The surface our binder covers runs across the end of a helix, the neighbouring loops and a few strand residues. It belongs to a bacterial transporter substrate-binding domain-containing protein, and the binder is a helical minibinder of 64 residues. Every structure and binding effect we discuss is a computational prediction, not a measurement.

Here is the target: YYSNKLQFIAPKATKDFKTDAAYLKGKVSGAQRATLAGTYLEDKLPETEAKLYDTQENAYLDLTSGRLDGMLADKYVQYEWLKSKDGSAYEFKGD

And here is the starting design: QLSPDEFREILRLMARDEPLVARNLRANFDYALEEGRSDPGAVEGSFENLDRAMLDYLRRARAQ

Computed backbone of the complex, before any changes:
Amino acid sequence: YYSNKLQFIAPKATKDFKTDAAYLKGKVSGAQRATLAGTYLEDKLPETEAKLYDTQENAYLDLTSGRLDGMLADKYVQYEWLKSKDGSAYEFKGD
Amino acid sequence: QLSPDEFREILRLMARDEPLVARNLRANFDYALEEGRSDPGAVEGSFENLDRAMLDYLRRARAQ
């Protein structure tokens, strides 16, 4: 049931970003290591290129540096970051 | 703080070395330019992120 609290974010510029396995195949998807999001990428989305980070901040840094196509994390953590100046060009994707 | 022309120049260089990064940053750059025409405050963080990413690229390119 923890997957209901996980949500992808990706750039607003990528209007057609989807969160199904077919779209994410070959995409570079970020998450924090040893979290439900990191485990979800590895177990449920094996065809995405998962990048796992020691801290959430390092994942956001790579996202904003263009090294990630999107990233998965707890939606409440994402929501707080999206309100920040650094997150202003990003949005929730999928459901 | 980089100008739009400096961003475009660096993006062209990045496209040769790091095409995924260049594609993602180019999309964000184009989006920030368009959105910033009507709401400059809304894209301030976007340009700060782009500045950092471009400078990080130049540092990596220099280390090679």

The binder's second helix lies along the target's Ser65 to Asp69 and reaches Lys12, Ala13 and Tyr90. Its third helix meets the target's Leu61, Thr64 and the loop around Lys85. Each round mutates the incumbent, the best design so far.

## Round 1: positions 27 and 52

We change alanine 27 to valine and arginine 52 to isoleucine. The predicted interface is far worse than the incumbent's. In the second helix, Val27 packs against the target's Ala13, which alanine only grazed. In the third, Arg52 lay against the target's Leu61 and hydrogen-bonded to Thr64, whereas the shorter, nonpolar isoleucine holds no contact. That loss is a plausible cause, though we cannot separate the two mutations.

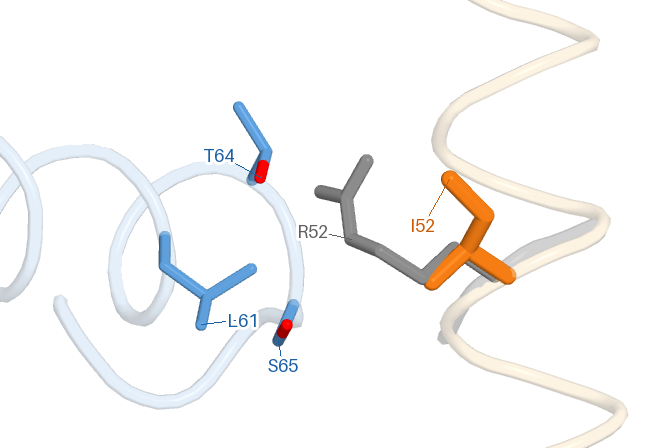
Arginine 52 to isoleucine near the target's Leu61, Thr64 and Ser65, with the old side chain gray, the new one orange and the target's residues blue. The close-ups each come from a single predicted structure, whose polar contacts are dashed; only those that persist from model to model count as bonds in the text.

## Round 2: position 49

The outcome of asparagine 49 to methionine, in the third helix, is a large predicted loss of binding. Asparagine rests on the target's Thr64 and hydrogen-bonds to the backbone of Asp86. Methionine packs against Thr64 and Tyr90 but has no amide to make that bond, and the binder's Asn28 also loses its bond to Tyr90. Greasy bulk seems a poor substitute for a fitted polar group.

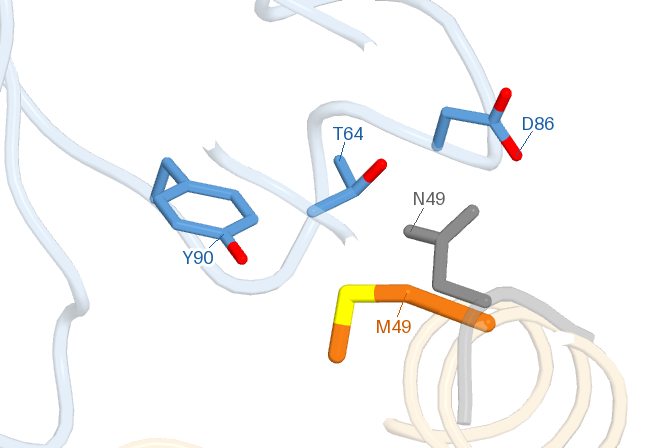
Asparagine 49 to methionine, with the target's Thr64, Asp86 and Tyr90.

## Round 3: positions 28 and 60

With asparagine 28 to threonine and arginine 60 to leucine, the mutant should bind about as well as the incumbent. Thr28 gives up the hydrogen bond to the target's Tyr90 and just brushes Ala13. Leu60 removes a positive charge near the target's Arg67, and salt bridges appear elsewhere, to its Lys12 and Lys15. Gains and losses may cancel, and we keep the starting design.

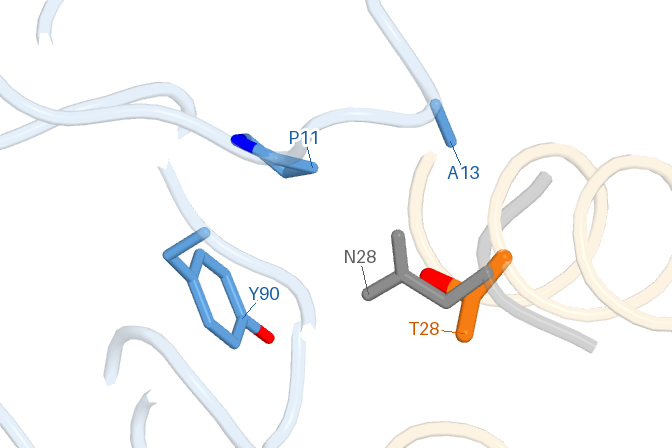
Asparagine 28 to threonine, with the target's Pro11, Ala13 and Tyr90.

## Round 4: positions 25 and 52

For leucine 25 to tyrosine with arginine 52 to glutamine, the modelled interface is much worse. Leu25, in the second helix, sat against the target's Ser65 and Gly66, and Arg52 against Leu61 and Thor64's side of the same helix. The mutant cannot be placed reliably, so we can only guess that tyrosine is too bulky or glutamine too short.

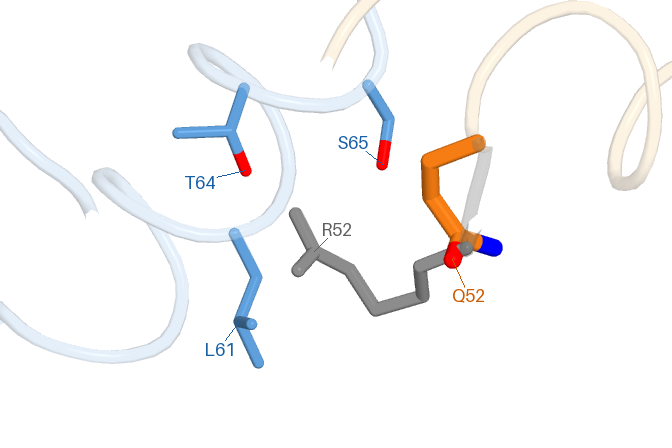
Arginine 52 to glutamine, with the target's Leu61, Thr64 and Ser65.

## Round 5: positions 25 and 52 again

Leucine 25 to methionine with arginine 52 to glutamate brings a steep drop in predicted binding. Met25 keeps the target's Ser65 but loses Gly66, and Glu52 makes no lasting contact. The binder's Asn24 also loses its bond to the target's Asp69. Every replacement of Arg52 has fared badly, suggesting that its long, hydrogen-donating side chain matters, but each came with another mutation.

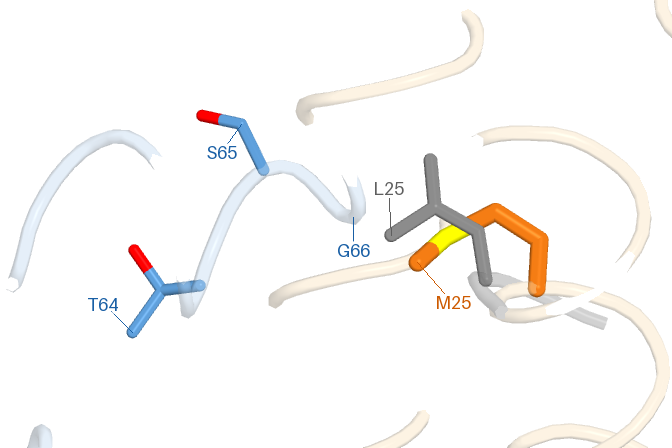
Leucine 25 to methionine, with the target's Thr64, Ser65 and Gly66.

## Round 6: positions 25 and 49

The mutant carrying leucine 25 to glutamate and asparagine 49 to aspartate should bind far less avidly. No dependable pose emerges. Glutamate would put a charge where leucine covered the target's Ser65 and Gly66. Aspartate has asparagine's shape but cannot donate a hydrogen bond to the backbone of the target's Asp86. Either could be responsible.

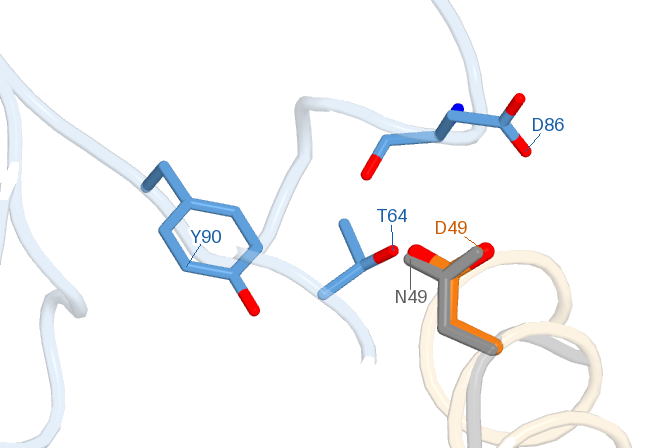
Asparagine 49 to aspartate, laid onto the earlier design's pose, with the target's Thr64, Asp86 and Tyr90.

## Round 7: position 49

With asparagine 49 to glutamine, the interface is likely worse than the incumbent's. Glutamine keeps both the packing on the target's Thr64 and the bond to the Asp86 backbone. Yet the binder's Leu25, Asn28 and Glu48 each lose a contact. Perhaps the extra methylene nudges the helices out of place. The penalty is milder than methionine's, which suggests that both the amide and its reach count.

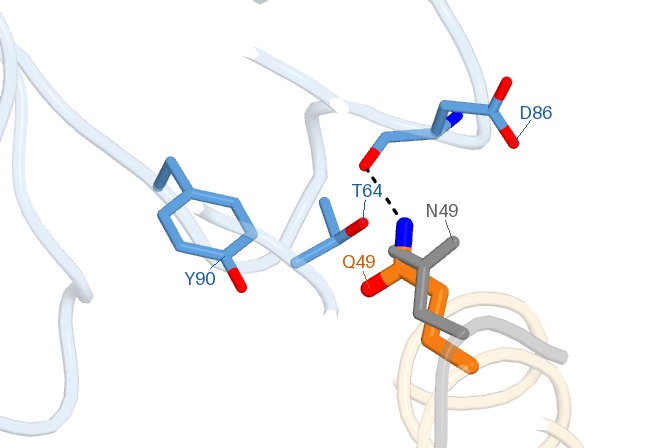
Asparagine 49 to glutamine, with the target's Thr64, Asp86 and Tyr90.

## Round 8: position 45

Glycine 45 to proline, early in the third helix, makes no real change to computed binding. Glycine only skims the target's Lys85 and Ser88. Proline packs against Lys85, but the binder's Glu44 and Glu48 stop doing so, and Asn28 loses its bond to the target's Tyr90. It looks like an even trade, and the incumbent stays.

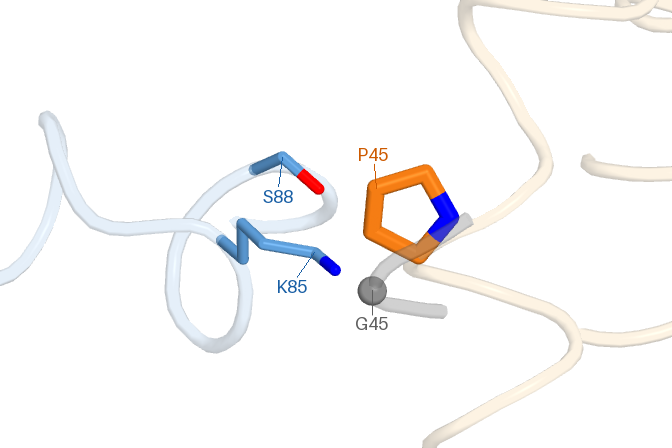
Glycine 45 to proline, with the target's Lys85 and Ser88.

## Round 9: position 7

The phenylalanine 7 to methionine mutant should bind more avidly than the incumbent. This position is in the first helix, and neither side chain makes steady contact with the target, so the contacts do not explain the result. A flexible methionine might let the binder's own helices settle differently. We carry Met7 forward.

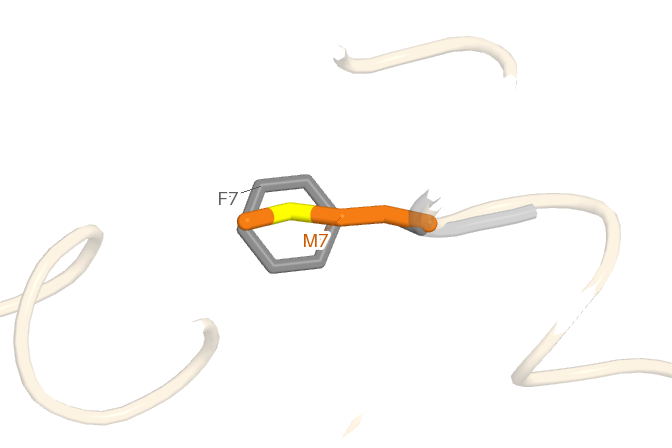
Phenylalanine 7 to methionine, with no target residue close enough to be drawn.

## Round 10: positions 23 and 31

For arginine 23 to phenylalanine with tyrosine 31 to histidine, both in the second helix, the predicted interface is far poorer. Arg23 formed a salt bridge with the target's Asp69, and Tyr31 lay against Lys12 and Ala13. The mutant's position is uncertain. Phenylalanine cannot pair with a charge and histidine offers a smaller ring, so both may contribute.

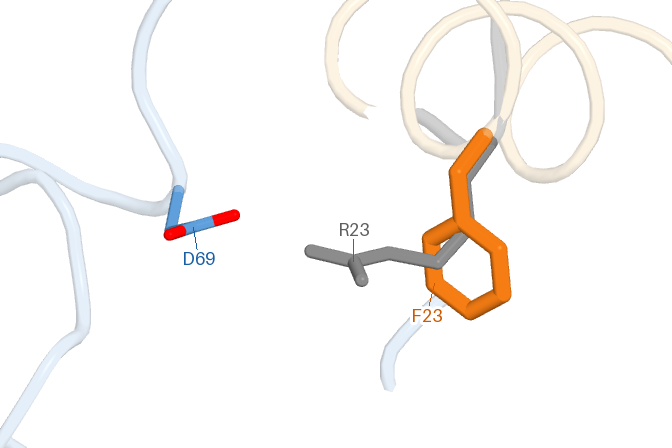
Arginine 23 to phenylalanine, laid onto the earlier design's pose, with the target's Asp69.

## Round 11: positions 21 and 24

The outcome of valine 21 to aspartate and asparagine 24 to aspartate is a heavy loss of modelled binding, with no trustworthy pose. In the second helix, Val21 packed against the target's Gly66 and Arg67. Asn24 hydrogen-bonded to the backbone of Gly66 and Leu68, and to Asp69. Aspartate at 24 would lose the donor group and face another negative charge, a likely problem, although the mutation is not tested alone.

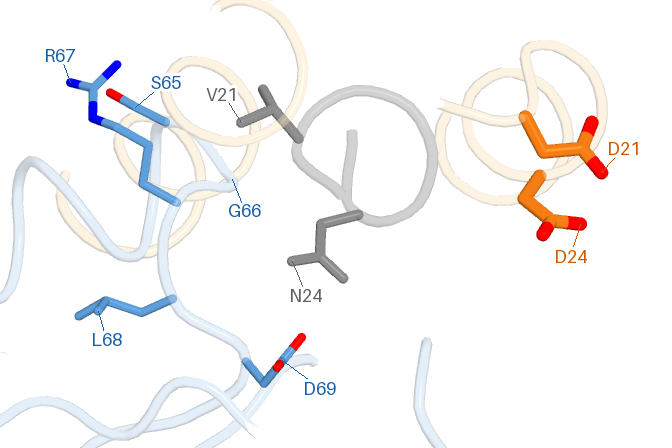
Valine 21 to aspartate and asparagine 24 to aspartate, laid onto the earlier design's pose, with the target's Ser65 through Asp69.

## Round 12: position 45

The glycine 45 to glutamate mutant is expected to bind much more weakly. Glutamate packs against the target's Lys85, which glycine hardly reached, but forms no salt bridge. The binder's Leu25 leaves the target's Ser65, and Asn28 loses Tyr90. Proline shed that same Tyr90 bond without a predicted cost, so the trouble may be another acid beside the binder's Glu44 and Glu48.

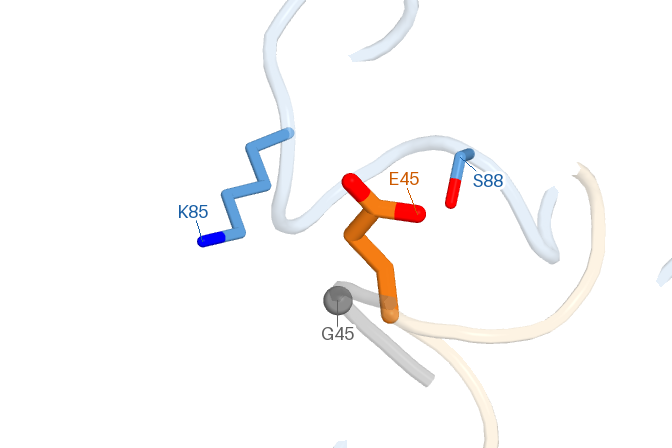
Glycine 45 to glutamate, with the target's Lys85 and Ser88.

## Round 13: position 24

With asparagine 24 to tyrosine, the computed interface falls far below the incumbent's, and no convincing pose is found. This time the mutation stands alone. A large ring probably cannot fit where the small amide bonded to the target's Gly66, Leu68 and Asp69. Together with the aspartate result, this points to Asn24 as an anchor.

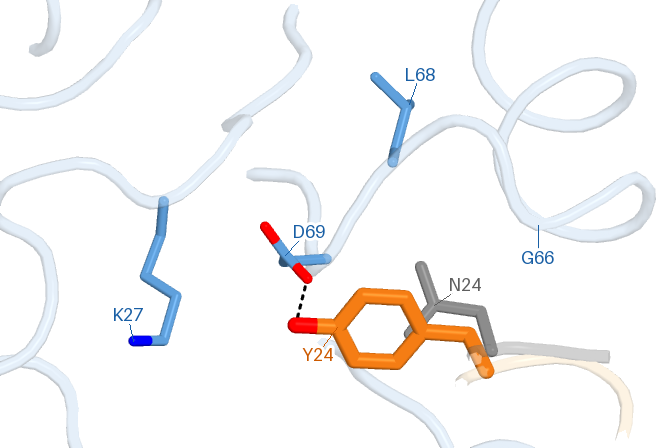
Asparagine 24 to tyrosine, with the target's Lys27, Gly66, Leu68 and Asp69.

## Round 14: positions 46 and 61

Serine 46 to isoleucine with alanine 61 to leucine, both in the binder's third helix, gives a predicted gain in binding. Serine scarcely met the target's Ser88 and Ala89, while isoleucine packs against both, plausibly filling spare room. The binder's residue 61 has no steady target contact before or after, and its Asp56 gains a salt bridge to the target's Arg67. Ile46 is the more direct explanation, but it is not isolated. Both mutations join the incumbent.

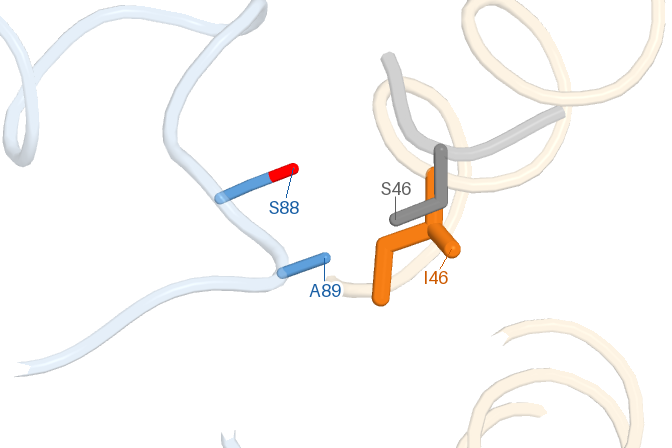
Serine 46 to isoleucine, with the target's Ser88 and Ala89.

## Round 15: positions 21 and 60

With valine 21 to alanine and arginine 60 to glutamine, the mutant should bind more avidly than the incumbent. Ala21 keeps the target's Gly66 but releases Arg67, and Gln60 removes a like charge near that arginine. Arg67 now pairs with the binder's Glu18 instead of Asp56, and packs against the binder's Leu20. More room and less repulsion may work together, since removing the charge in round 3 brought no net gain. We keep both mutations.

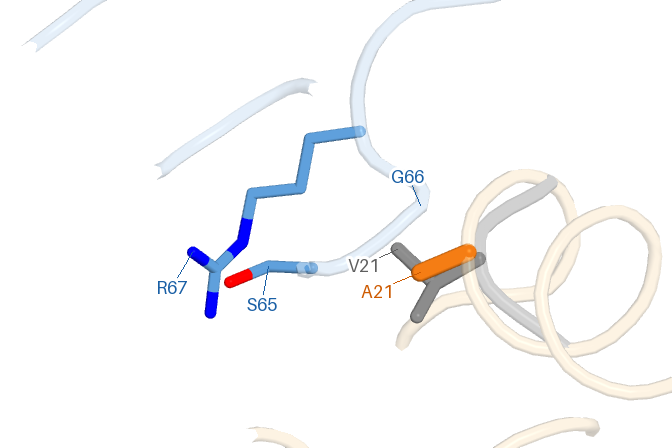
Valine 21 to alanine, with the target's Ser65, Gly66 and Arg67.

## Round 16: positions 21 and 25

For alanine 21 to lysine with leucine 25 to glutamate, the predicted interface is much worse, and the binder has no well-defined placement. Both original side chains touched the target's Gly66, and Leu25 also covered Ser65. Long, charged replacements would be costly to bury there, and lysine could repel the target's Arg67. We cannot divide the blame.

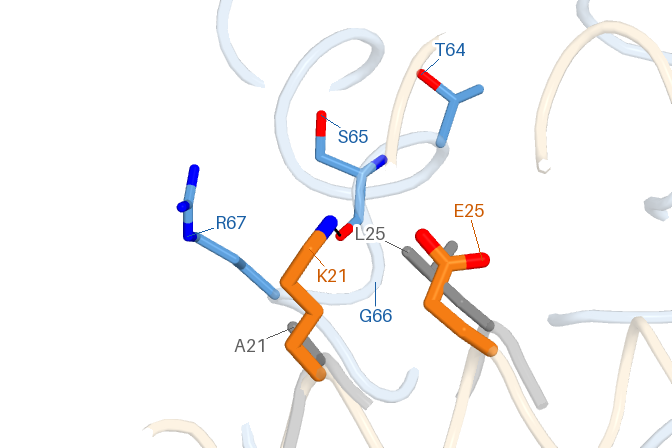
Alanine 21 to lysine and leucine 25 to glutamate, with the target's Thr64 through Arg67.

## Round 17: positions 28 and 31

The outcome of asparagine 28 to glutamate and tyrosine 31 to phenylalanine is a large loss of predicted binding. Glu28 keeps the bond to the target's Tyr90 and adds Pro11, while Phe31 keeps Lys12 and Ala13 and adds Lys15. Those contacts do not explain the drop. The damage may lie in the third helix, where Asn49 trades the target's Asp86 for bonds to Thor64 and Tyr90, and Ile46 leaves Ser88.

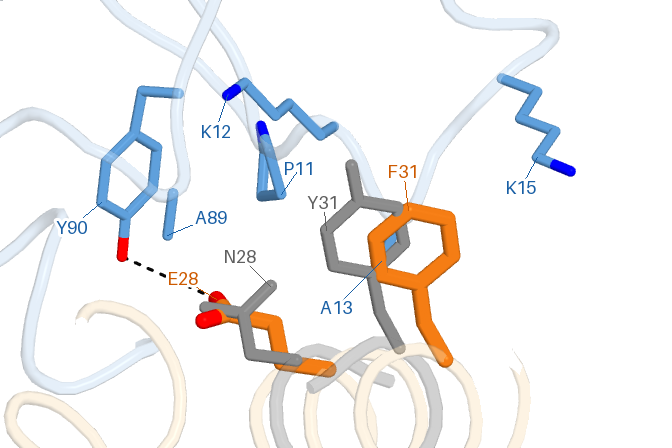
Asparagine 28 to glutamate and tyrosine 31 to phenylalanine, with the target's Pro11, Lys12, Ala13, Lys15 and Tyr90.

## Round 18: position 28

The asparagine 28 to aspartate mutant should bind far less avidly than the incumbent. The binder adopts a different pose. Instead of bonding to the target's Tyr90, residue 28 forms a salt bridge with Lys5 and contacts Thr35 and Leu36. Since threonine was tolerated and both acids appear in much poorer designs, negative charge here seems to suit the original site badly.

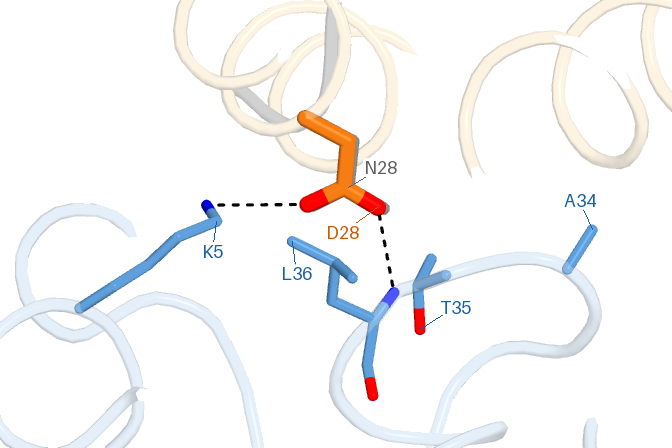
Asparagine 28 to aspartate, with the old binder laid onto the new pose and the target's Lys5, Ala34, Thr35 and Leu36.

## What this target wants

The best design comes from round 15 and carries Met7, Ala21, Ile46, Gln60 and Leu61. Its modelled interface is confident, and it is predicted to bind far better than the starting design.

Here is its sequence: QLSPDEMREILRLMARDEPLAARNLRANFDYALEEGRSDPGAVEGIFENLDRAMLDYLRQLRAQ

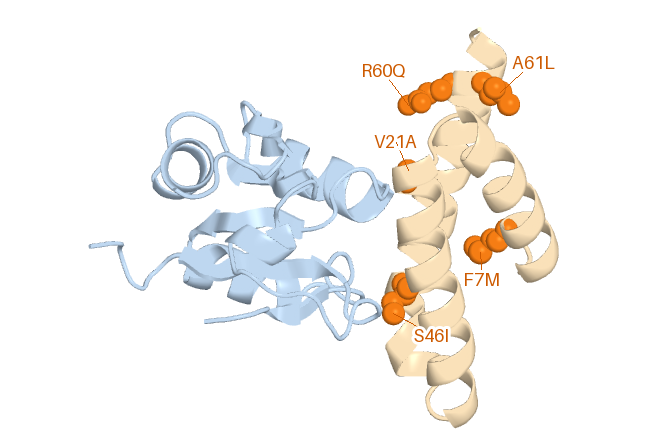
The whole final complex, with the target pale blue, the binder pale orange and the side chains that differ from the start as orange spheres.

The predictions favor two short amides on the binder: Asn24, bonding to the target's Gly66, Leu68 and Asp69, and Asn49, bonding to the backbone of Asp86. With less certainty, because the mutations came in pairs, they favor Leu25 over the target's Ser65 and Gly66, Arg52 reaching Thr64, Tyr31 against Lys12 and Ala13, and a hydrophobic residue at 46 against Ser88 and Ala89. Near the target's Arg67, they prefer a small residue at binder position 21 together with a neutral one at 60. Binder position 28 does best neutral and polar, and methionine at 7 helps for reasons the contacts do not reveal.

What the predictions advise against is extra bulk at binder positions 24 and 49, acids at 28 and 45, and probably charge at 21 and 25. On this surface, a new contact is worth little if it disturbs the hydrogen bonds to the target's backbone.